# Side-chain recognition between a nanobody and a RelE/ParE family toxin

The target was a type II toxin-antitoxin system RelE/ParE family toxin from Pseudonocardiales.

Target sequence: MYRVVTYPEASDQIDELPPHLLGDYARALDVLAAAPWDGPPHNANNPDAEVRRWLFGPLGVGQVLYLVLEREREVHVLRVVWLELPDD

Starting nanobody, numbered sequentially along the chain: QVQLVESGGGLVQAGGSLRLSCAASGRTFSLLDFGWFRQAPGKEREIVGAIFSQDGSTYYADSVRGRVTISRDYAQNTVYLQMNSLKPEDTAVYYCAAHYQLAIYEVSKAEGWKYWGQGTQVTVSS

Co-folded model of the target and the binder:
């Protein structure tokens, strides 16, 4: 299991997560703690890079940008972003 | 925004027990790590203990190990600090703190925690 560490920018973003995405985000963190290398690299031109992405929520509207620190067995959450739905 | 409100402080005799509560507002309770800090007059704020959101594990400072227990109640969005065998040196203002998934090496550092309550006074008489 990897320990998840959430950075300040991501903390601000999590504060604003729509309620309907919170459960999907929590499940995404569980997956990243178990198998962080399963996420595709953030930059497809650098597929071995430790910076990776994980989609969450309906139609993949949410995205976690994270860093894998293999030696430390940590996953550092850098940003959490999502597509905003109108009027909701 | 996460808001934290401590309660349960007061005057207690040495050897007694006290349970502090930290009520958390907002919808992200299950994603937060929680810590308890205390600050005695003329001293720096110090860690008492923490509970981690990822696995529910706890950390306790050596000065209180074996005498305190941190727990949480997801139905009430509340974190508790149960303190037993209280000593006059435990007299302090106790603060609840929260942060999303804090690094383990930041746990004891007050500056690593983003959200803070206003504090509750605990006074242990001899």
């Amino acid at each position: 299991m990897y320990r998840v560490v959430t950075y300040p920018e991501a903390s601000d973003q999590i504060d604003e997560l729509p309620p309907h995405l919170l459960g999907d985000y929590a499940r995404a963190l569980d997956v990243l703690a178990a198998a962080p290398w399963d996420g595709p690299p953030h930059n497809a031109n650098n597929p071995d890079a430790e910076v990776r992405r994980w989609l969450f929520g309906p139609l993949g509207v949410g995205q976690v940008l994270y860093l894998v620190l293999e030696r430390e067995r940590e996953v550092h959450v850098l940003r959490v972003v999502w597509l905003e739905l109108p009027d909701d | 925004q996460v808001q934290l409100v401590e309660s349960g402080g007061g005057l207690v005799q040495a050897g007694g027990s006290l349970r502090l509560s930290c009520a958390a507002s907002g919808r992200t309770f299950s994603l937060l790590d929680f810590g308890w800090f205390r600050q005695a007059p003329g001293k720096e704020r110090e860690i008492v203990g923490a509970i981690f959101s990822q696995d529910g594990s706890t950390y306790y400072a050596d000065s209180v190990r074996g005498r305190v227990t941190i727990s949480r109640d997801y139905a009430q969005n509340t974190v508790y600090l149960q303190m037993n065998s209280l000593k006059p040196e435990d007299t302090a203002v106790y603060y609840c703190a929260a942060h999303y998934q804090l690094a383990i090496y930041e746990v004891s550092k007050a500056e690593g925690w983003k959200y803070w309550g206003q504090g509750t006074q605990v006074t242990v008489s001899s």

All structures and binding outcomes described here were predicted by computation, and none was measured in an experiment.

## 1. Y100L

The swap Y100L, in the binder's CDR3, was predicted to destabilize the complex severely. Y100 had rested against target T6, S11, I14 and D15 and formed a hydrogen bond to D15. With leucine, the binder could not be placed reliably on the target. Leucine is hydrophobic but has neither the broad ring nor the hydroxyl, so it probably suited this partly polar surface poorly. The starting design remained the running best.

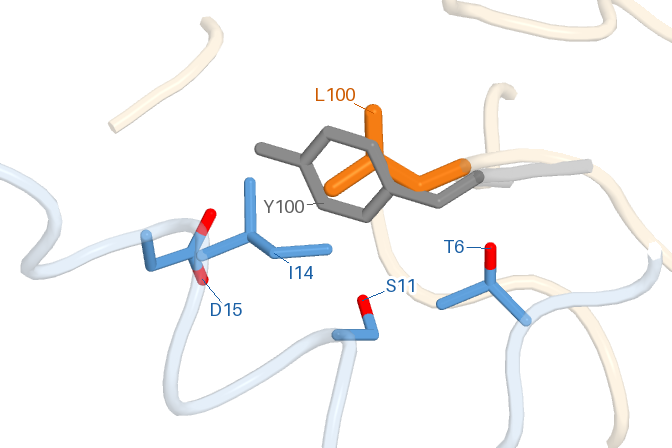
Y100L, with the old side chain in gray, the new one in orange, and target T6, S11, I14 and D15 in blue. In every panel, a dashed line is a polar contact in that particular model; the text follows the consensus of the predictions, so the two can differ.

## 2. K114R

With K114R in CDR3, predicted binding was stronger. Lysine had formed salt bridges with D12 and D15, which lie on one face of a target helix. Arginine kept both and also packed against target S11 and D12, while a salt bridge appeared elsewhere between binder D55 and target R3. The flat guanidinium group spreads its charge over several hydrogen-bond donors, which plausibly suited the two neighboring carboxylates. This mutant became the running best.

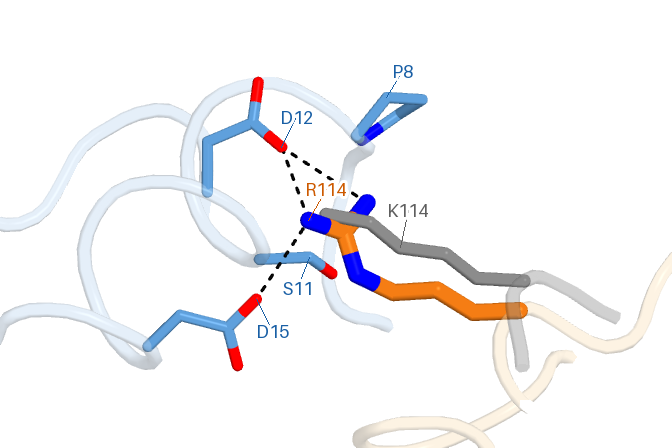
K114R beside target P8, S11, D12 and D15.

## 3. R27K+Y100S+I104Y+R114K

The mutant R27K+Y100S+I104Y+R114K ranked far lower than the running best and was dropped. In CDR1, R27 had lain against target P19 and L22 and hydrogen-bonded to the backbone of L17. In CDR3, I104 had leaned on target R3. No dependable binding geometry emerged after the swaps. Removing the ring at binder position 100 and reversing the arginine gain at 114 were both likely costs, although their shares could not be separated.

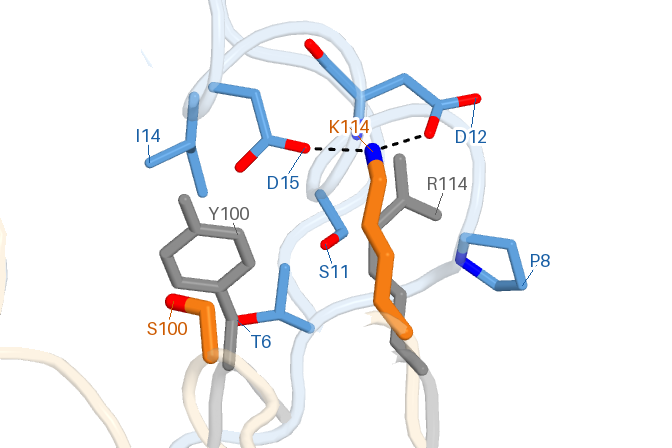
Y100S and R114K with target T6, P8, S11, D12, I14 and D15.

## 4. R27K+Y105W+Y115H

Combining R27K+Y105W+Y115H was computed to be highly unfavorable, and the running best stood. Besides shortening binder R27, the swaps altered two CDR3 tyrosines: Y105, which had only grazed target E74, and Y115, which had hydrogen-bonded to target D15. The mutant's position on the target was uncertain, so its contacts could not show which swap was responsible.

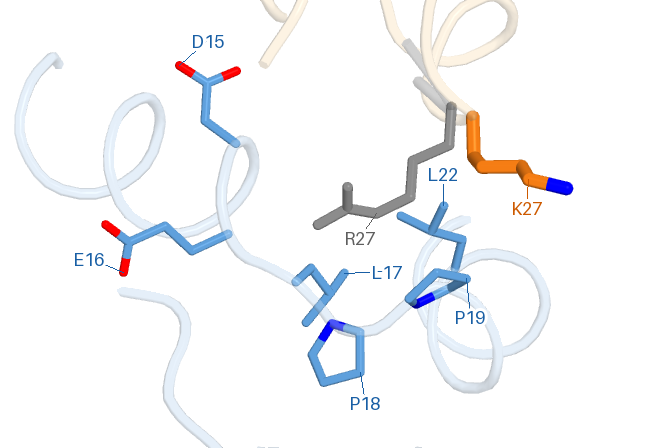
R27K near target L17, P18, P19 and L22.

## 5. T28Q+S57R+Y100F+R114S

T28Q+S57R+Y100F+R114S was expected to be a much weaker binder and was not kept. T28 in CDR1 had been marginally in touch with target I14 and L22, as had S57 in CDR2 with target R3. The other swaps removed the Y100 hydroxyl and the R114 charge, two binder groups that had engaged target D15. Leaving the acidic helix short of partners was a plausible cause, but no reliable complex was available to confirm it.

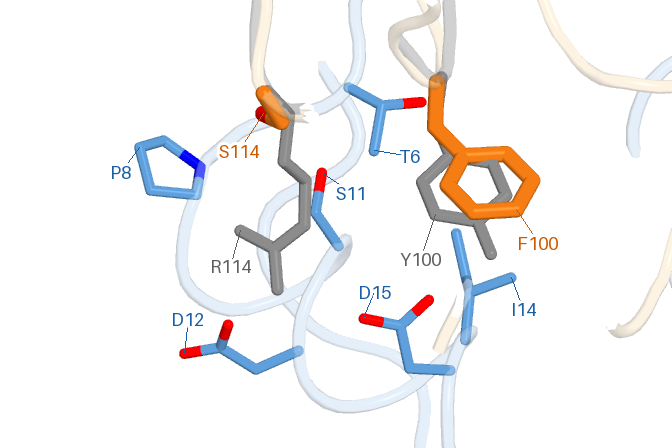
Y100F and R114S laid onto the earlier design's pose, with target T6, P8, S11, D12, I14 and D15.

## 6. L31I+Q101M+A103V+Y105F

Predicted binding was far weaker for L31I+Q101M+A103V+Y105F, which was set aside. L31 in CDR1 had nestled against the target's helical Y25 and A26. In CDR3, Q101 had packed along target V4 and V5 and was tied to T6 by backbone pairing and a further hydrogen bond, while A103 had sat on target V5.

The mutant had no well-defined placement. Methionine lacks the polar amide, and isoleucine and valine add branching close to the backbone. Either change might have disturbed a close fit, as might the loss of the binder's Y105 hydroxyl.

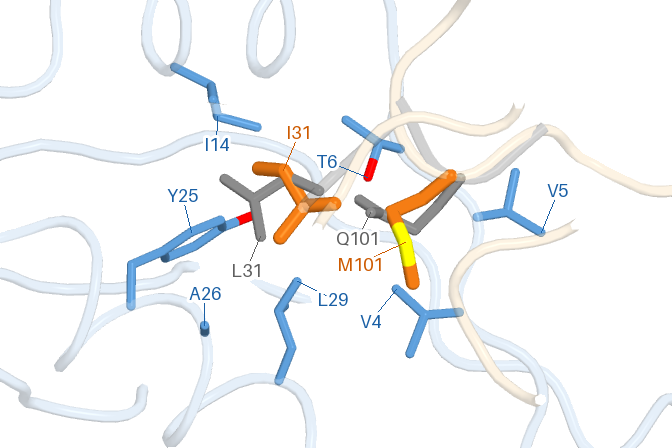
Q101M and L31I laid onto the earlier design's pose, with target V4, V5, T6, Y25 and A26.

## 7. T28N+L31N+I104L+Y115F

Together, T28N+L31N+I104L+Y115F were predicted to destabilize the complex greatly, leaving the running best unchanged. L31N put a polar amide where a hydrophobic side chain had met target Y25 and A26, and Y115F removed the hydroxyl suited to bonding with target D15. Both were reasonable suspects, but the mutant's arrangement was too uncertain to assign blame.

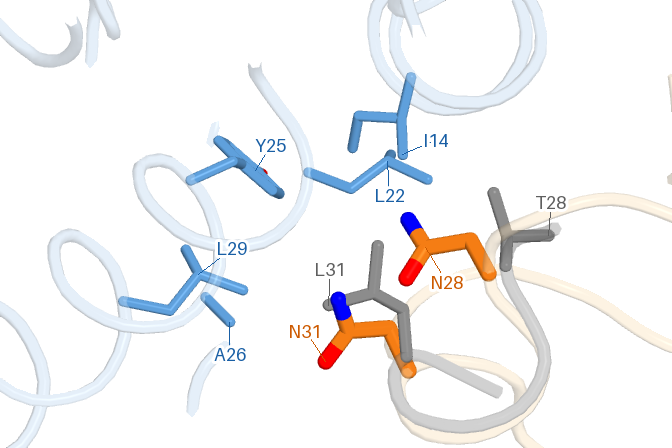
L31N and T28N with target I14, L22, Y25, A26 and L29.

## 8. I104L

On its own, I104L left predicted binding essentially unchanged. Leucine lay against target R3 as isoleucine had, suggesting that either aliphatic shape could serve and that this swap alone did not explain the preceding result. Binder L102 gained a backbone hydrogen bond to target R3, while binder D55 lost its salt bridge to that residue. The running best retained I104.

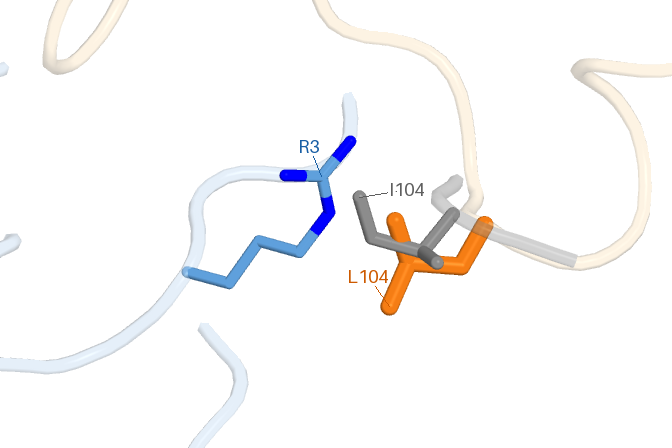
I104L next to target R3.

## 9. Y105F

The single CDR3 swap Y105F ranked far lower and was not adopted. Tyrosine had made only glancing contact with target E74, and phenylalanine had no persistent partner on the target. Around target R3, binder F52 gained packing, L102 gained a backbone hydrogen bond and D55 lost its salt bridge. The last two shifts had also accompanied the neutral I104L, so the contacts did not explain so large a penalty.

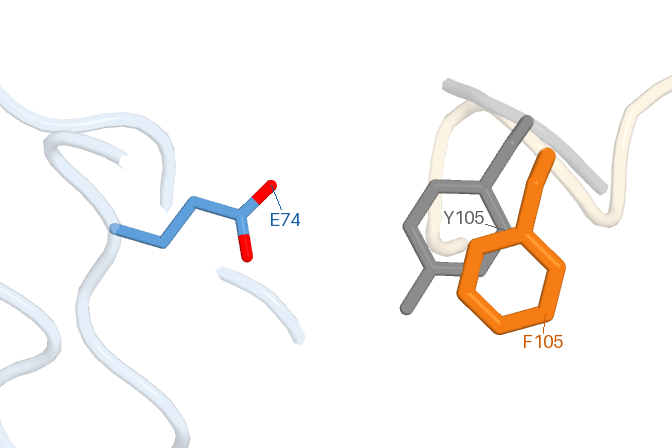
Y105F with target E74.

## 10. F52N+Q54N+Q101N+E111D

F52N+Q54N+Q101N+E111D was computed to be strongly unfavorable and was discarded. In CDR2, Q54 had hydrogen-bonded to the backbone of target Y2 and V4 and packed against R3 and V4. Asparagine, one methylene shorter, lost those bonds and merely brushed target V4, L29 and D30.

The same shortening at binder position 101 preserved the contacts with target V4, V5 and T6. Binder residue 52 stayed at the fringe of target R3, and residue 111 had no lasting contact in either form. Lost reach at position 54 was thus the most visible defect, although it was not tested alone.

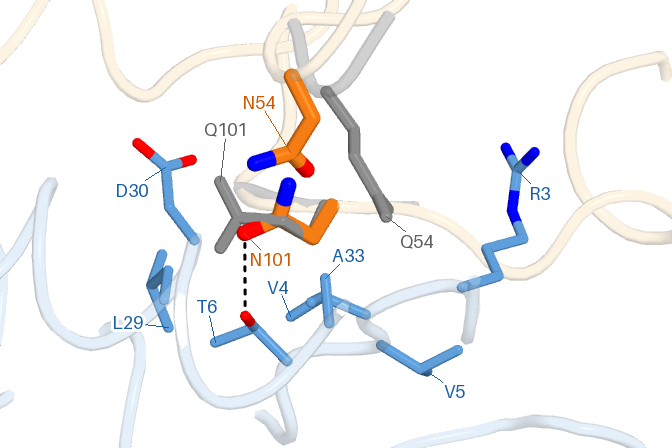
Q101N and Q54N with target R3, V4, V5, T6, L29 and D30.

## 11. F52N

With F52N alone, predicted binding was weaker, so F52 stayed in the running best. Both side chains scarcely reached target R3. Binder R114 lost its packing on target D12, and target R3 again exchanged the D55 salt bridge for a backbone hydrogen bond with binder L102. The aromatic ring may have helped to support the binder's own loops. This swap probably accounted for part of the preceding mutant's larger loss.

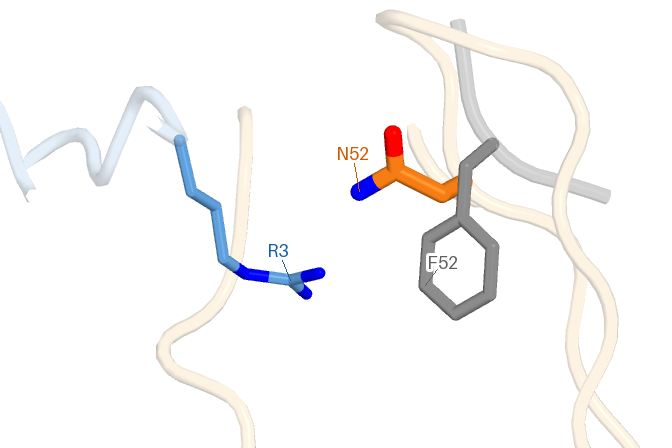
F52N near target R3.

## 12. D55Y

D55Y, in CDR2, was predicted to destabilize the complex sharply and was not carried forward. Aspartate had formed a salt bridge with target R3, whereas the tyrosine mutant found no clear binding orientation. Because that bridge had vanished without penalty in I104L, its loss seemed an incomplete explanation. The bulky ring may also have crowded the site or changed the loop's shape.

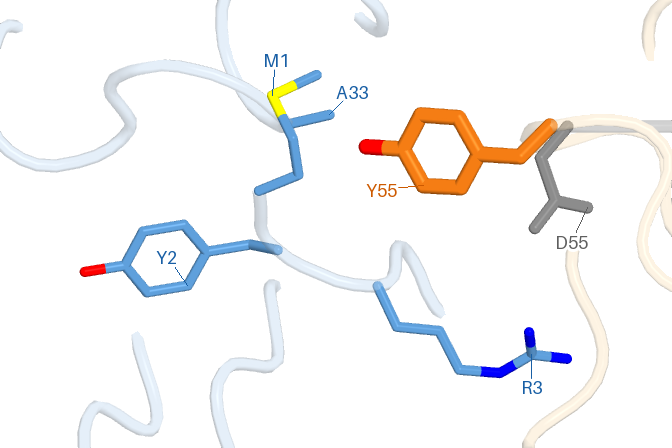
D55Y with target M1, Y2, R3 and A33.

## 13. Q101N+I104L+Y105P

The CDR3 mutant Q101N+I104L+Y105P was expected to be a stronger binder and became the running best. N101 kept the packing on target V4 and V5 and the hydrogen bonding to T6, L104 still leaned on target R3, and P105 made no lasting target contact. Binder L102 gained its backbone bond to target R3 as the D55 salt bridge disappeared.

A shorter amide and a conformationally restricted proline may have steadied the loop along the target strand, though no single swap could be credited. Despite the Y105F result, tyrosine was evidently dispensable at position 105 in this setting.

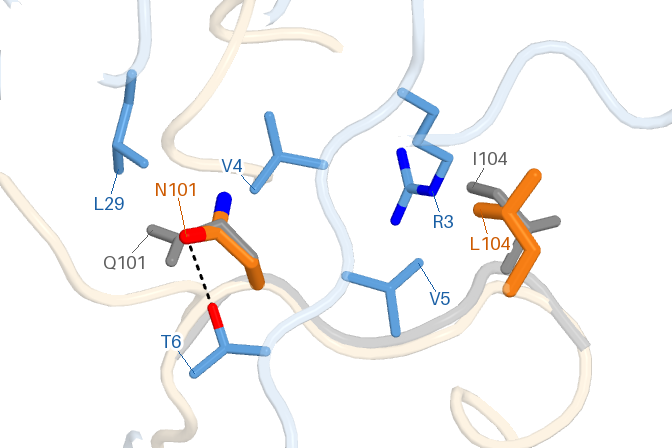
Q101N and I104L with target R3, V4, V5, T6 and L29.

## 14. N101A

Predicted binding became much weaker with N101A, and asparagine was retained. N101 had fitted against target V4 and V5 and bonded to T6, but the alanine mutant could not be positioned with any certainty. Alanine still has the backbone groups needed for strand pairing, so the result suggested that the side chain's packing and hydrogen bonding helped to hold that pairing in place.

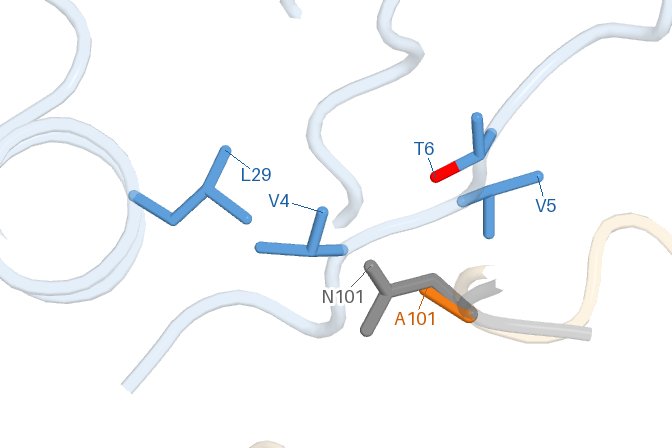
N101A with target V4, V5, T6 and L29.

## 15. Y100D+A103N+L104S+R114Q

Y100D+A103N+L104S+R114Q ranked far lower than the running best, which stayed in place. Y100D introduced a negative charge where tyrosine had met target D15, and R114Q removed the positive charge paired with target D12 and D15. The other swaps made the binder's nonpolar neighbors of target V5 and R3 polar. No trustworthy complex resulted, consistent with a combination of charge repulsion and lost packing.

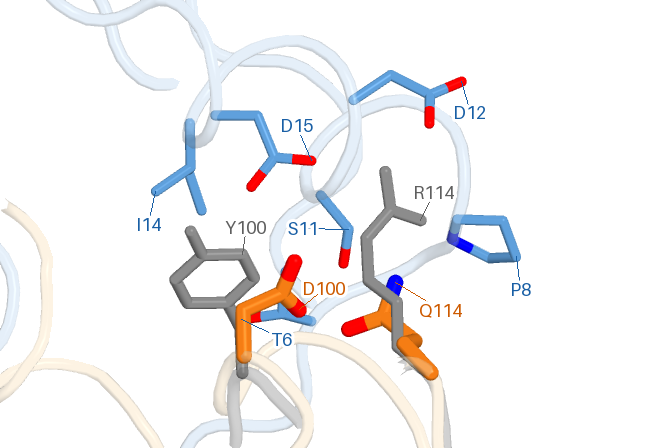
Y100D and R114Q laid onto the earlier design's pose, with target T6, P8, S11, D12, I14 and D15.

## 16. L102I+E106T+A110P+Y115N

The CDR3 swaps L102I+E106T+A110P+Y115N were computed to be favorable, and all were carried into the running best. I102 preserved the backbone hydrogen bond to target R3. Binder positions 106 and 110 had no sustained target contact before or after, and N115 gave up the bond that tyrosine had made to target D15.

The contacts therefore did not explain the gain. Proline and the β-branched isoleucine and threonine limit backbone freedom and might have favored the bound loop shape. Removing a glutamate might also have eased the approach to an acidic surface.

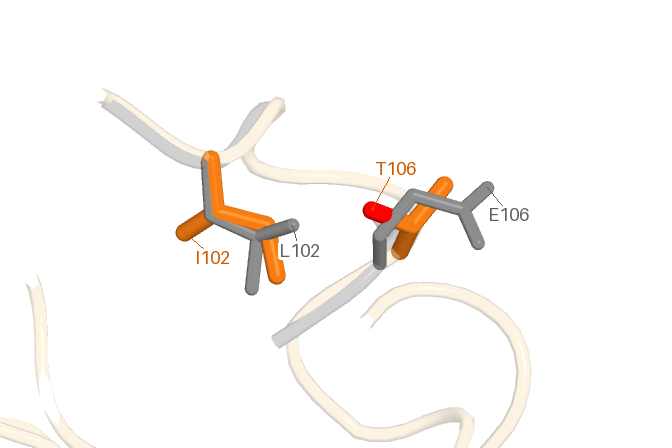
L102I and E106T, with no target residue close enough to be drawn.

## The resulting design and the target's preferences

Mutant 16 was the best design overall. It carried Q101N+L102I+I104L+Y105P+E106T+A110P+K114R+Y115N, ranked far higher than the starting nanobody, and had a well-defined predicted interface.

Final sequence: QVQLVESGGGLVQAGGSLRLSCAASGRTFSLLDFGWFRQAPGKEREIVGAIFSQDGSTYYADSVRGRVTISRDYAQNTVYLQMNSLKPEDTAVYYCAAHYNIALPTVSKPEGWRNWGQGTQVTVSS

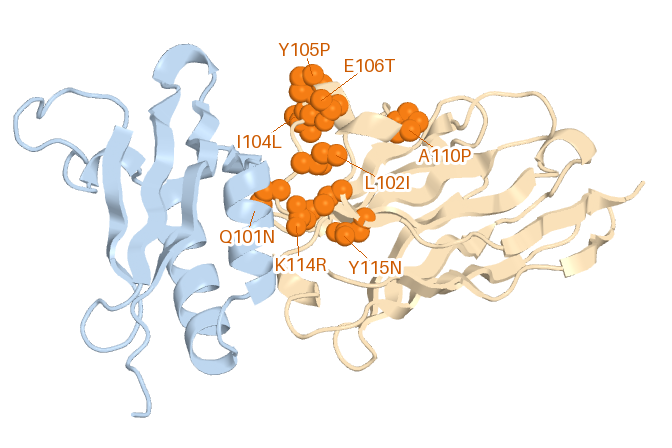
The whole final complex, with the target in pale blue, the binder in pale orange, and side chains that differ from the start as orange spheres.

At the target's acidic helix, the predictions favored tyrosine at binder position 100, combining broad packing with a hydrogen bond to D15, and arginine at 114, bridging D12 and D15. Along the target strand from R3 to T6, they favored an amide at binder position 101, a backbone hydrogen bond at 102, and leucine or isoleucine at 104. The best design also kept the long amide of Q54 and the small A103 against that strand, R27 against target P19 and L22, and hydrophobic L31 against target Y25 and A26. These four binder residues were changed only in combinations, so their individual requirements were less certain.

The predictions disfavored leucine at binder position 100, alanine at 101, asparagine at 52 and tyrosine at 55, as well as combinations that stripped the acidic helix of its partners. They also argued against assuming that a conservative swap at the periphery is harmless, since Y105F was very costly. They favored keeping the helix and strand contacts of positions 100, 101 and 114 while reshaping the surrounding CDR3, where prolines at 105 and 110 each belonged to a higher-ranking combination.